The surface this binder covered was one face of a helix near the target's N terminus, rich in small and nonpolar residues, together with a nearby loop and the charged residues at its end. The target was a Knr4/Smi1-like domain-containing protein from Glycomyces, possibly just one domain of it, and the binder was a 94-residue minibinder. All structures and binding changes here came from a computational model, and none was observed in an experiment.

Target sequence: MSTNESWPALLGVAIGTNARLLELEPEIHWSTLPRVKNSEESLRAYESEFLETLPPGYREFLLFADGWEAFYFGMGIFGIPELRGGGNWNPAQELLRTYDDEEVLESIGIDIGDVMPIAAGQRLNLVVVYRTGTKDAGTVVWINSGEEFGRFSDFKACFEFMVTLKQRHLAQVDPDLQN

Starting binder: MSKEIKEKFKELMDEIVESDNTHEENIDKVADFAKENIPDAEVVFKGGILFVYFGDIVLFIPLFRLSKKQLKMYKDWFIELFNSFIDDVEKELQ

Modelled complex:
Amino acid sequence: MSTNESWPALLGVAIGTNARLLELEPEIHWSTLPRVKNSEESLRAYESEFLETLPPGYREFLLFADGWEAFYFGMGIFGIPELRGGGNWNPAQELLRTYDDEEVLESIGIDIGDVMPIAAGQRLNLVVVYRTGTKDAGTVVWINSGEEFGRFSDFKACFEFMVTLKQRHLAQVDPDLQN
Amino acid sequence: MSKEIKEKFKELMDEIVESDNTHEENIDKVADFAKENIPDAEVVFKGGILFVYFGDIVLFIPLFRLSKKQLKMYKDWFIELFNSFIDDVEKELQ
């Protein structure tokens, strides 16, 4: 799989993979669809209201999908509704603060004020992106159970990794793909 | 253009989910619809995804290997995605 795929291509692969996983593992409640994308005007309105430009790679994603609830084992990717305080936003903020209080963020070189959550859910997963205006703006860090699970140059790289993990899981459970 | 085309696409999707069409027939129907109703659109089917380009504006519809049950579940999402695309196309034409 190419690491330079377009957002529509990556999203389409993820949709097809989750659709097959839902068929095979309905008890896990794979969400097969993201929310429909934002317009550029919608994102500018958000940024003006909140006085902050969204981080560049994550912002690009929002032009193709406005988040994706229950994307991966109960972890959802945030869209504007979560950024406005819906869904897993508050649990993500509490988990981020807990990681800061327990010096998890310090141990992996993250200042809490430099990042914002963009994915969270069950199993102590937290994905953060460095805010616009910081040294590492657009860098994404996936934290699980108090440890850095991955660090990515931008959200597209992170998303590609999530799709890879999702496809590896599919290969383990889909009889048509087993040798 | 926008309201009439949106209604026609909804009618197409309603027809598709109730049909006995093969997967390939459904791909062809959506691709033909885009070619006939969106001026100057480039339509490409690649990797199970139908792409419709109007300049830099892109619609993608994942049509590969969906069961009839999944098509029924996804119908409203495809319609919403198409409507968002048409809104963007209409703004560009202003």

At the start, the binder's Ile49, Phe51, Phe60 and Pro62, on two strands and a loop, covered the target helix from Pro8 to Ile15. The binder's third helix laid Tyr74, Trp77, Glu80 and Leu81 against the target's Leu33, Pro34 and Val36, and ended in salt bridges to the target's Lys37 and Glu41. Each mutant was built on the working design, meaning the best one so far, and its substitutions were kept only if it beat that design.

The first mutant had alanine in place of Val58, a residue on the binder's third strand that only grazed the target's Pro8. It came out behind in the prediction, and the model could not place it on the target with confidence. So light a contact offered little explanation, although alanine generally supports a strand less well than valine does.

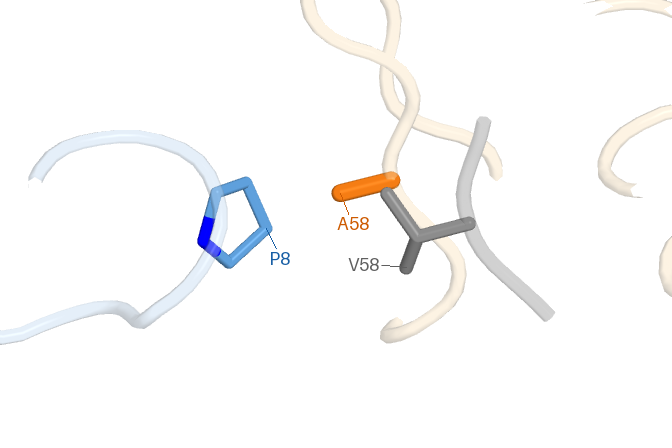
Alanine in place of Val58 near the target's Pro8, with the old side chain gray, the new one orange and target residues blue. Only one of the repeated predictions is pictured each time, with dashes for its possible hydrogen bonds; the description keeps to bonds found in a majority of the models.

Next came leucine in place of Phe60, phenylalanine in place of Tyr74 and histidine in place of Lys91. Phe60 had rested on the target's Pro8 and Leu11, Tyr74 had touched its Leu33, and Lys91 had formed the salt bridge with its Glu41. The predicted loss was large, with no dependable binding arrangement. A smaller hydrophobic side chain at 60 or a mostly uncharged one at 91 could each have hurt, but the effects could not be separated.

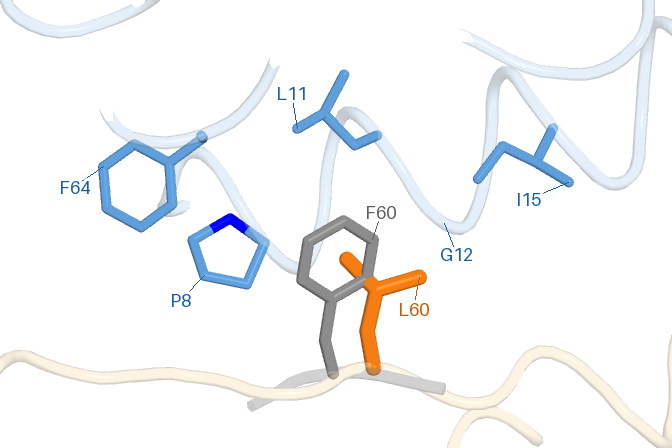
Leucine in place of Phe60, with the target's Pro8, Leu11, Gly12, Ile15 and Phe64.

Another mutant put tyrosine in place of Gly47, a binder loop residue with no consistent target contact. This one came out far ahead in the prediction and became the working design. Tyr47 packed against the target's Glu5 and Ala9 and hydrogen bonded to Glu5. Elsewhere, the binder's Gln70 gained packing on the target's Ala19, while the binder's Phe64 let go of the target's Gly16. The ring probably helped by covering unused surface at the start of the target helix, with a hydroxyl suited to the acidic residue there.

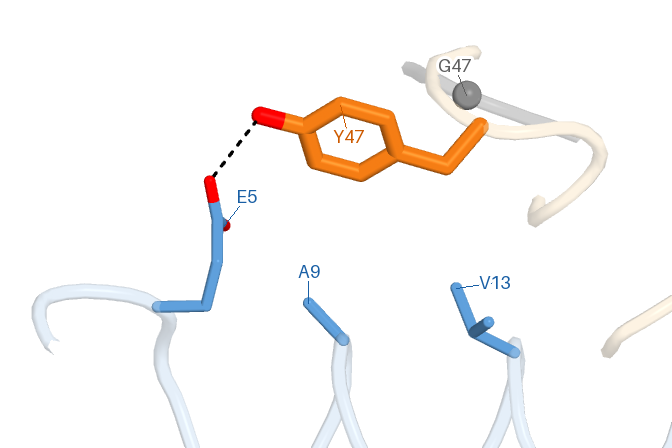
Tyrosine in place of Gly47, with the target's Glu5, Ala9 and Val13.

Alanine in place of Val58 was then tried with Tyr47 present, where the valine sat against the target's Pro8 and Phe64. The result was a large predicted loss, and no reliable complex emerged. Removing two methyl groups may have left a gap that nothing else in this mutant made up for.

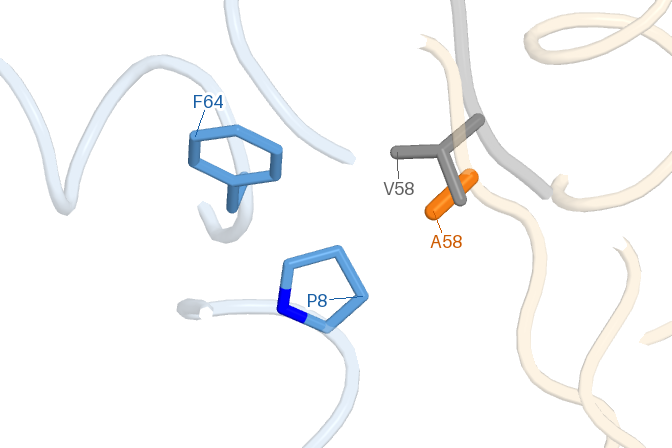
Alanine in place of Val58, with the target's Pro8 and Phe64.

Leucine went in place of Ile49, on the binder's second strand, where isoleucine lay over the target's Ala9 and Gly12. The mutant fell far behind in the prediction. Leu49 reached only Gly12, the binder's Pro62 came off the target's Gly12 and Ile15, and the binder's Tyr74 came off Ala19. Alanine and glycine let a partner approach a helix closely, so moving a single branch in the side chain was probably enough to upset the fit.

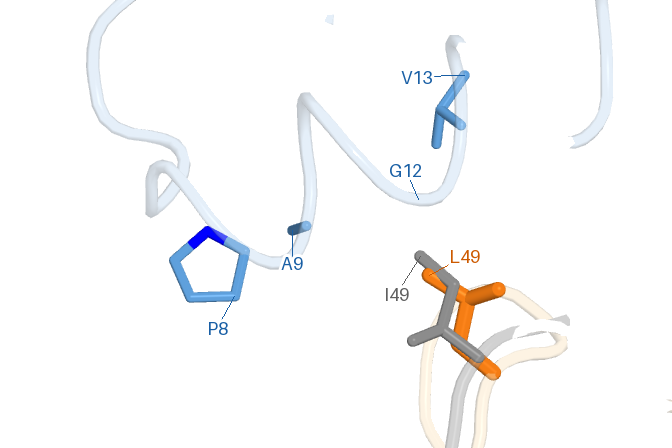
Leucine in place of Ile49, with the target's Pro8, Ala9, Gly12 and Val13.

With tyrosine in place of Val58, a ring replaced the small side chain touching the target's Pro8 and Phe64. A large predicted loss followed. Tyr58 kept both contacts and added a hydrogen bond to the backbone of the target's Leu63, but the binder's Tyr47 lost its hold on Glu5 and Ala9. The extra bulk may have shifted the binder, trading a valuable contact for a lesser one.

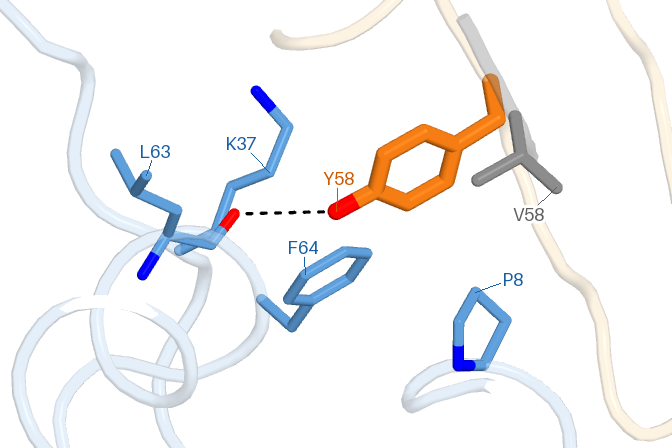
Tyrosine in place of Val58, with the target's Pro8, Lys37, Leu63 and Phe64.

One mutant carried arginine in place of Glu80, which packed from the binder's third helix onto the target's Val36. It came out far behind in the prediction, with its position on the target uncertain. Val36 lies between Arg35 and Lys37 in the target, so the reversed charge may have been repelled, although Glu80 had shown no salt bridge to either.

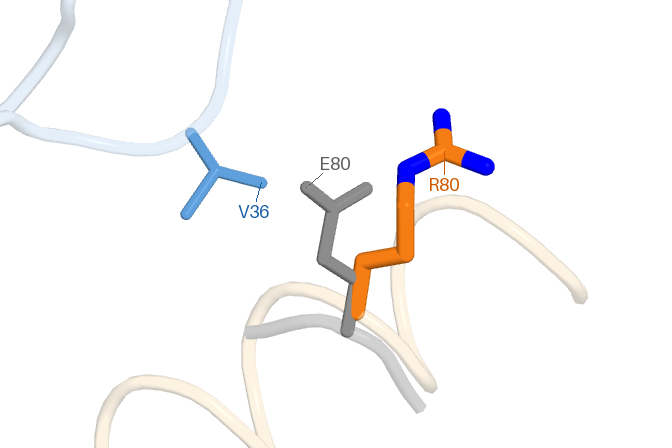
Arginine in place of Glu80, with the target's Val36.

The following mutant combined isoleucine in place of Val58, threonine in place of Ser67 and lysine in place of Glu80. On the target, the valine had touched Pro8 and Phe64, the serine had brushed Glu23, and the glutamate had touched Val36. Together they gave a large predicted loss. Ile58 kept only Pro8, while Thr67 and Lys80 matched the old contacts. The binder's Tyr74 lost Ala19 and its Leu81 lost Val36. A positive charge at 80 was again a suspect, though not the only one.

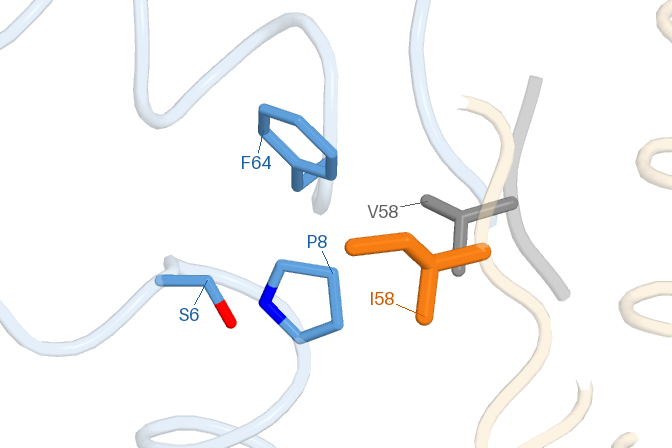
Isoleucine in place of Val58, with the target's Ser6, Pro8 and Phe64.

Then came valine in place of Ile27, alanine in place of Val58 and phenylalanine in place of Leu81. Ile27, in the binder's second helix, had no regular target contact, whereas Val58 met the target's Pro8 and Phe64 and Leu81 met its Val36. This was a predicted gain, and all three substitutions joined Tyr47 in the working design.

Phe81 spanned the target's Val36 and Lys37, Ala58 touched only Pro8, and Val27 stayed off the interface. The binder's Ile49 shifted from Ala9 to the target's Val13, its Arg65 also reached Val13, and its Trp77 added Val36. A ring lying along the lysine's hydrocarbon stem was a plausible source of the gain, but it was never tested alone. Ala58 had lost twice by itself, so its effect apparently depended on the substitutions around it.

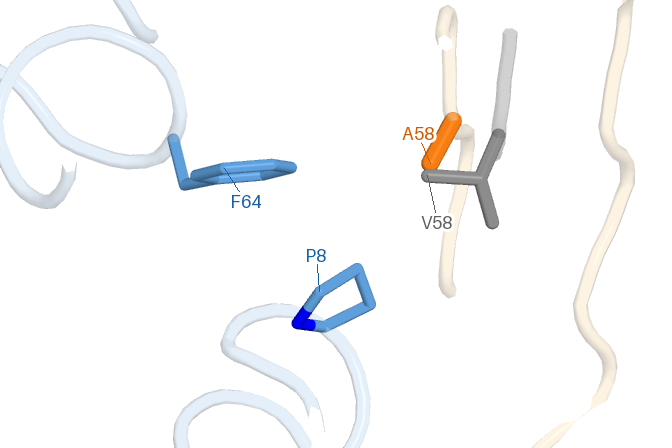
Alanine in place of Val58, with the target's Pro8 and Phe64.

The next mutant had glycine in place of Tyr47, tyrosine in place of Met73 and isoleucine in place of Phe78. Tyr47 had held the target's Glu5 and Ala9, while the other two, on the binder's third helix, made no lasting target contact. It landed far behind in the prediction and could not be placed reliably. Giving up Tyr47 was the likeliest cause, though the helix substitutions could also have disturbed the binder's own packing.

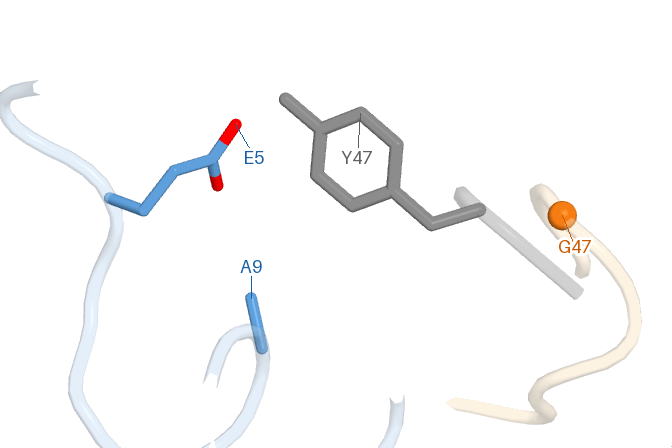
Glycine in place of Tyr47, with the target's Glu5 and Ala9.

Glutamate in place of Gln70 was combined with phenylalanine in place of Tyr74 and asparagine in place of Phe81. Gln70 had packed on the target's Ala19 and hydrogen bonded to its backbone. Tyr74 had touched Ala19 and Leu33 and hydrogen bonded to Thr32, and Phe81 had covered Val36 and Lys37. The model returned a large predicted loss and no trustworthy arrangement. Removing two hydrogen bond donors and a hydrophobic ring probably weakened the third helix's grip at several points.

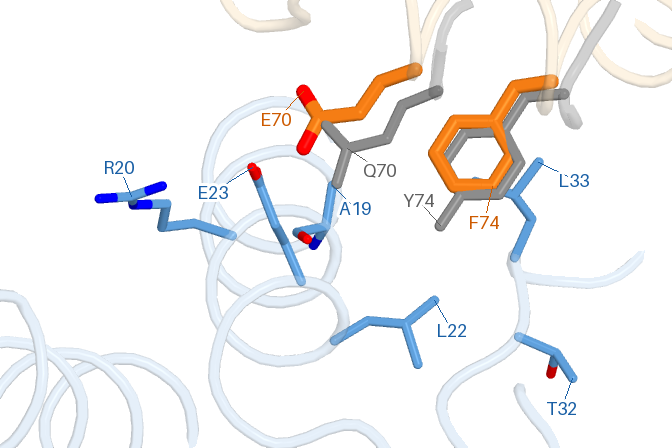
Phenylalanine in place of Tyr74 and glutamate in place of Gln70, with the target's Ala19, Glu23, Thr32 and Leu33.

A further mutant put glutamate in place of Arg65, alanine in place of Leu66 and methionine in place of Glu80. From a binder loop, Arg65 had lain across the target's Val13 and Gly16, and Leu66 had skimmed Ile15, Gly16 and Ala19. Glu80 had rested on Val36. The prediction left this mutant far behind, without a well-defined complex. Shorter loop side chains may have uncovered the middle of the target helix, but the lost charge at 80 could also have mattered.

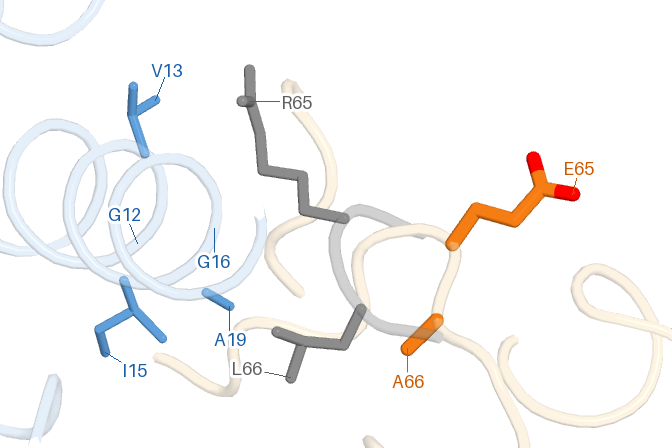
Glutamate in place of Arg65 and alanine in place of Leu66, overlaid on the earlier design's pose, with the target's Val13, Ile15, Gly16 and Ala19.

Serine was tried in place of Tyr53, a residue on the binder's second strand that lightly touched the target's Ser6 and Pro8. This brought a predicted loss. Ser53 made no consistent target contact, and the binder's Ile49, Ala58 and Arg65 lost the target's Val13, Pro8 and Gly16, respectively. The ring may have helped position the binder's sheet more than its own faint contacts suggested.

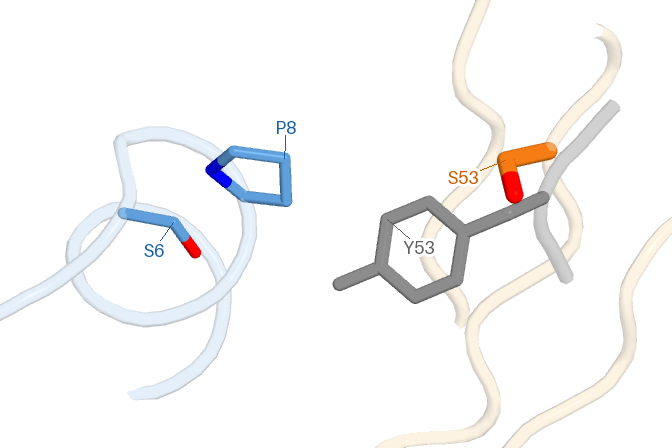
Serine in place of Tyr53, with the target's Ser6 and Pro8.

Another set was phenylalanine in place of Tyr47, tryptophan in place of Tyr74 and phenylalanine in place of Glu80. The tyrosines had hydrogen bonded to the target's Glu5 and Thr32, respectively, and the glutamate had touched Val36. The predicted loss was large, and the model did not settle on a binding position. Both hydroxyls were gone and positions 74 and 80 were bulkier, any of which might have spoiled the fit.

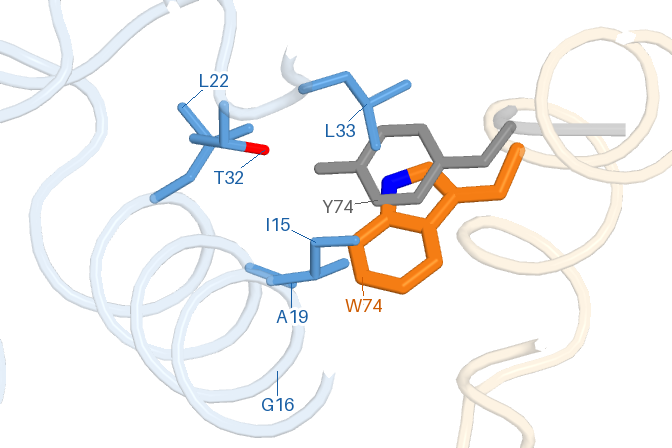
Tryptophan in place of Tyr74, overlaid on the earlier design's pose, with the target's Ala19, Leu22, Thr32 and Leu33.

Histidine in place of Tyr47 came with tryptophan in place of Arg65 and isoleucine in place of Phe81. The old residues had touched the target at Glu5 and Ala9, at Val13 and Gly16, and at Val36 and Lys37, in that order. The mutant came out far behind in the prediction, with no convincing placement. Histidine and isoleucine may have lacked reach, and a rigid tryptophan may have fitted the helix less well than a flexible arginine.

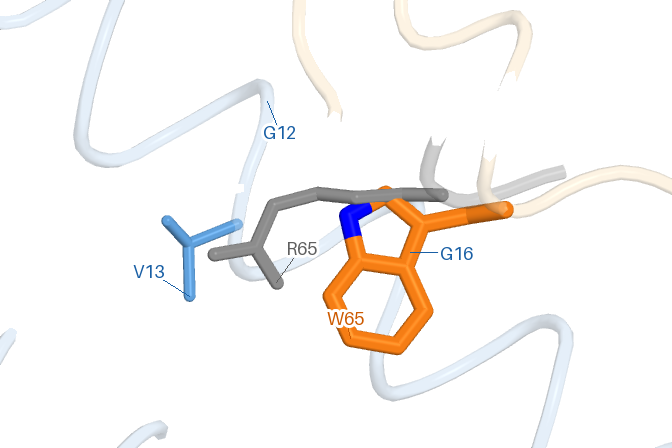
Tryptophan in place of Arg65, with the target's Gly12, Val13 and Gly16.

Next were glutamate in place of Arg65, phenylalanine in place of Tyr74 and tyrosine in place of Glu80. Arg65 had covered the target's Val13 and Gly16, Tyr74 its Ala19, Thr32 and Leu33, and Glu80 its Val36. The outcome was a large predicted loss. The modelled binder moved to another site, with Phe74 on the target's Leu95, Tyr99, Leu124 and Ser145, Tyr80 on its Pro91, and Glu65 making no regular contact. The move more likely reflected a weakened original interface than a useful new one.

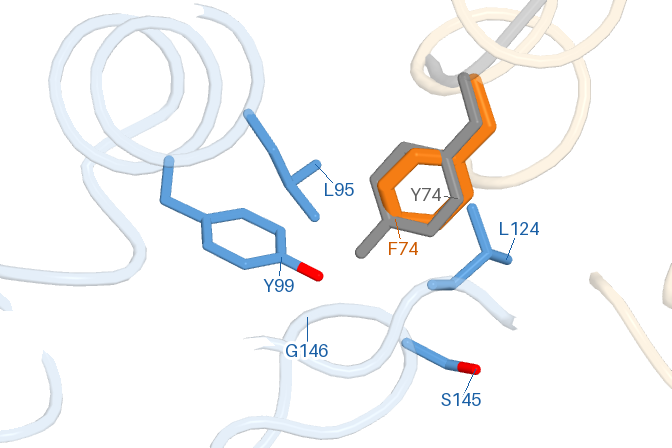
Phenylalanine in place of Tyr74, with the old binder overlaid on the new pose beside the target's Leu95, Tyr99, Leu124 and Ser145.

Proline in place of Tyr47 was joined by arginine in place of Glu80 and valine in place of Phe81. The tyrosine had engaged the target's Glu5 and Ala9, the glutamate Val36, and the phenylalanine Val36 and Lys37. This mutant trailed far behind in the prediction, and its placement was unreliable. Arg80 had already been costly alone, and dropping rings at both ends of the interface probably added to the damage.

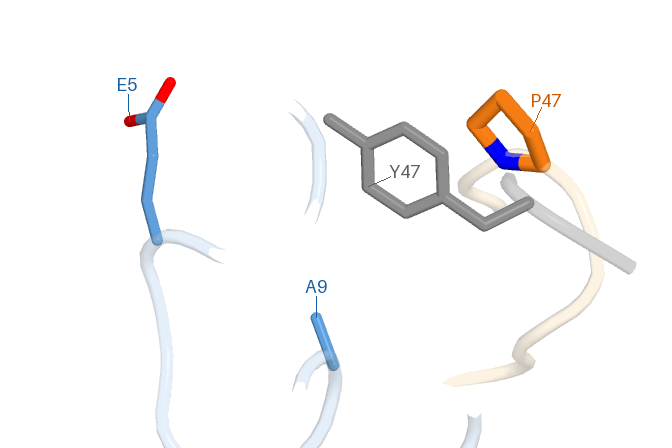
Proline in place of Tyr47, with the target's Glu5 and Ala9.

Another mutant had valine in place of Ala41, lysine in place of Phe81 and aspartate in place of Asn83. Of these binder residues, only Phe81 had consistently touched the target, at Val36 and Lys37. It gave a large predicted loss and no dependable complex. Trading a ring for a positive charge beside Lys37 was the most obvious explanation, though the other substitutions could have contributed.

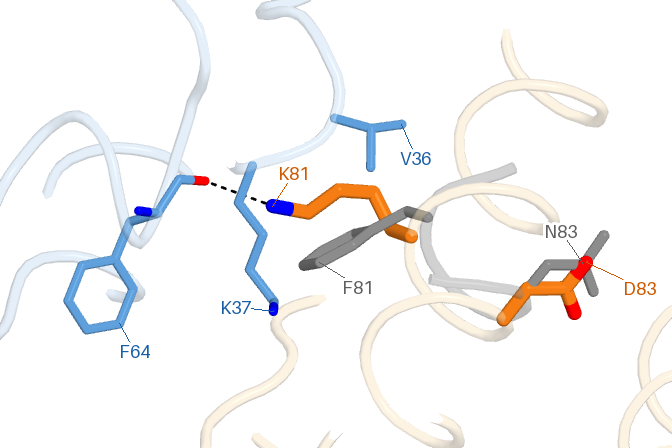
Lysine in place of Phe81 and aspartate in place of Asn83, with the target's Val36, Lys37 and Phe64.

The best design overall therefore carried valine in place of Ile27, tyrosine in place of Gly47, alanine in place of Val58 and phenylalanine in place of Leu81. It came out far ahead of the starting binder in the prediction, with a confidently modelled interface.

Final binder: MSKEIKEKFKELMDEIVESDNTHEENVDKVADFAKENIPDAEVVFKYGILFVYFGDIALFIPLFRLSKKQLKMYKDWFIEFFNSFIDDVEKELQ

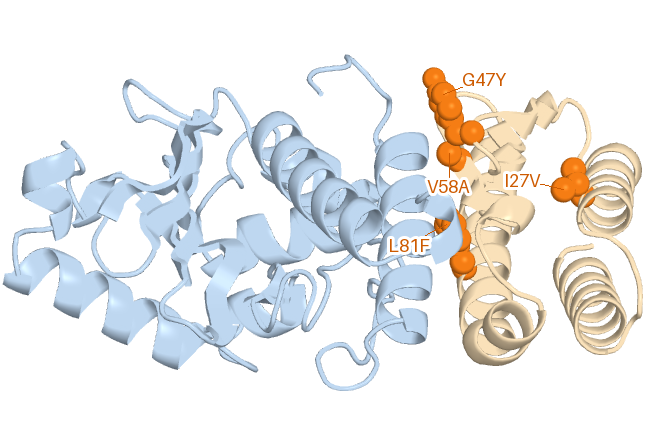
The whole final complex, with the target pale blue, the binder pale orange and the side chains that differ from the start as orange spheres.

Along the target helix, the predictions favored a close, mostly hydrophobic cover. The best-supported choice was tyrosine at binder position 47, against the target's Glu5 and Ala9. Isoleucine suited position 49, over Gly12 and Val13, while the binder's Phe51 and Phe60 lay around Pro8, with Tyr53 nearby. The binder's Pro62 and the long side chain of Arg65 continued the cover to Ile15 and Gly16. Position 58 needed to stay small, with alanine favored only alongside Val27 and Phe81.

From the target's Ala19 to its Glu41, the favored design combined rings with polar anchors. The binder's Gln70, Tyr74 and Trp77 hydrogen bonded to Ala19, Thr32 and Pro34, respectively, and Trp77 and Phe81 packed across the loop. The binder's Glu80 sat on Val36, Ser84 and Asp88 met Lys37, and Lys91 paired with Glu41. Many of these were changed only in groups or not at all, so their individual worth remained uncertain.

The predictions argued most directly against glycine at binder position 47, leucine at 49, serine at 53, tyrosine at 58 and arginine at 80. Less directly, they disfavored losing the hydroxyl at 74, the negative charge at 80 or the ring at 81.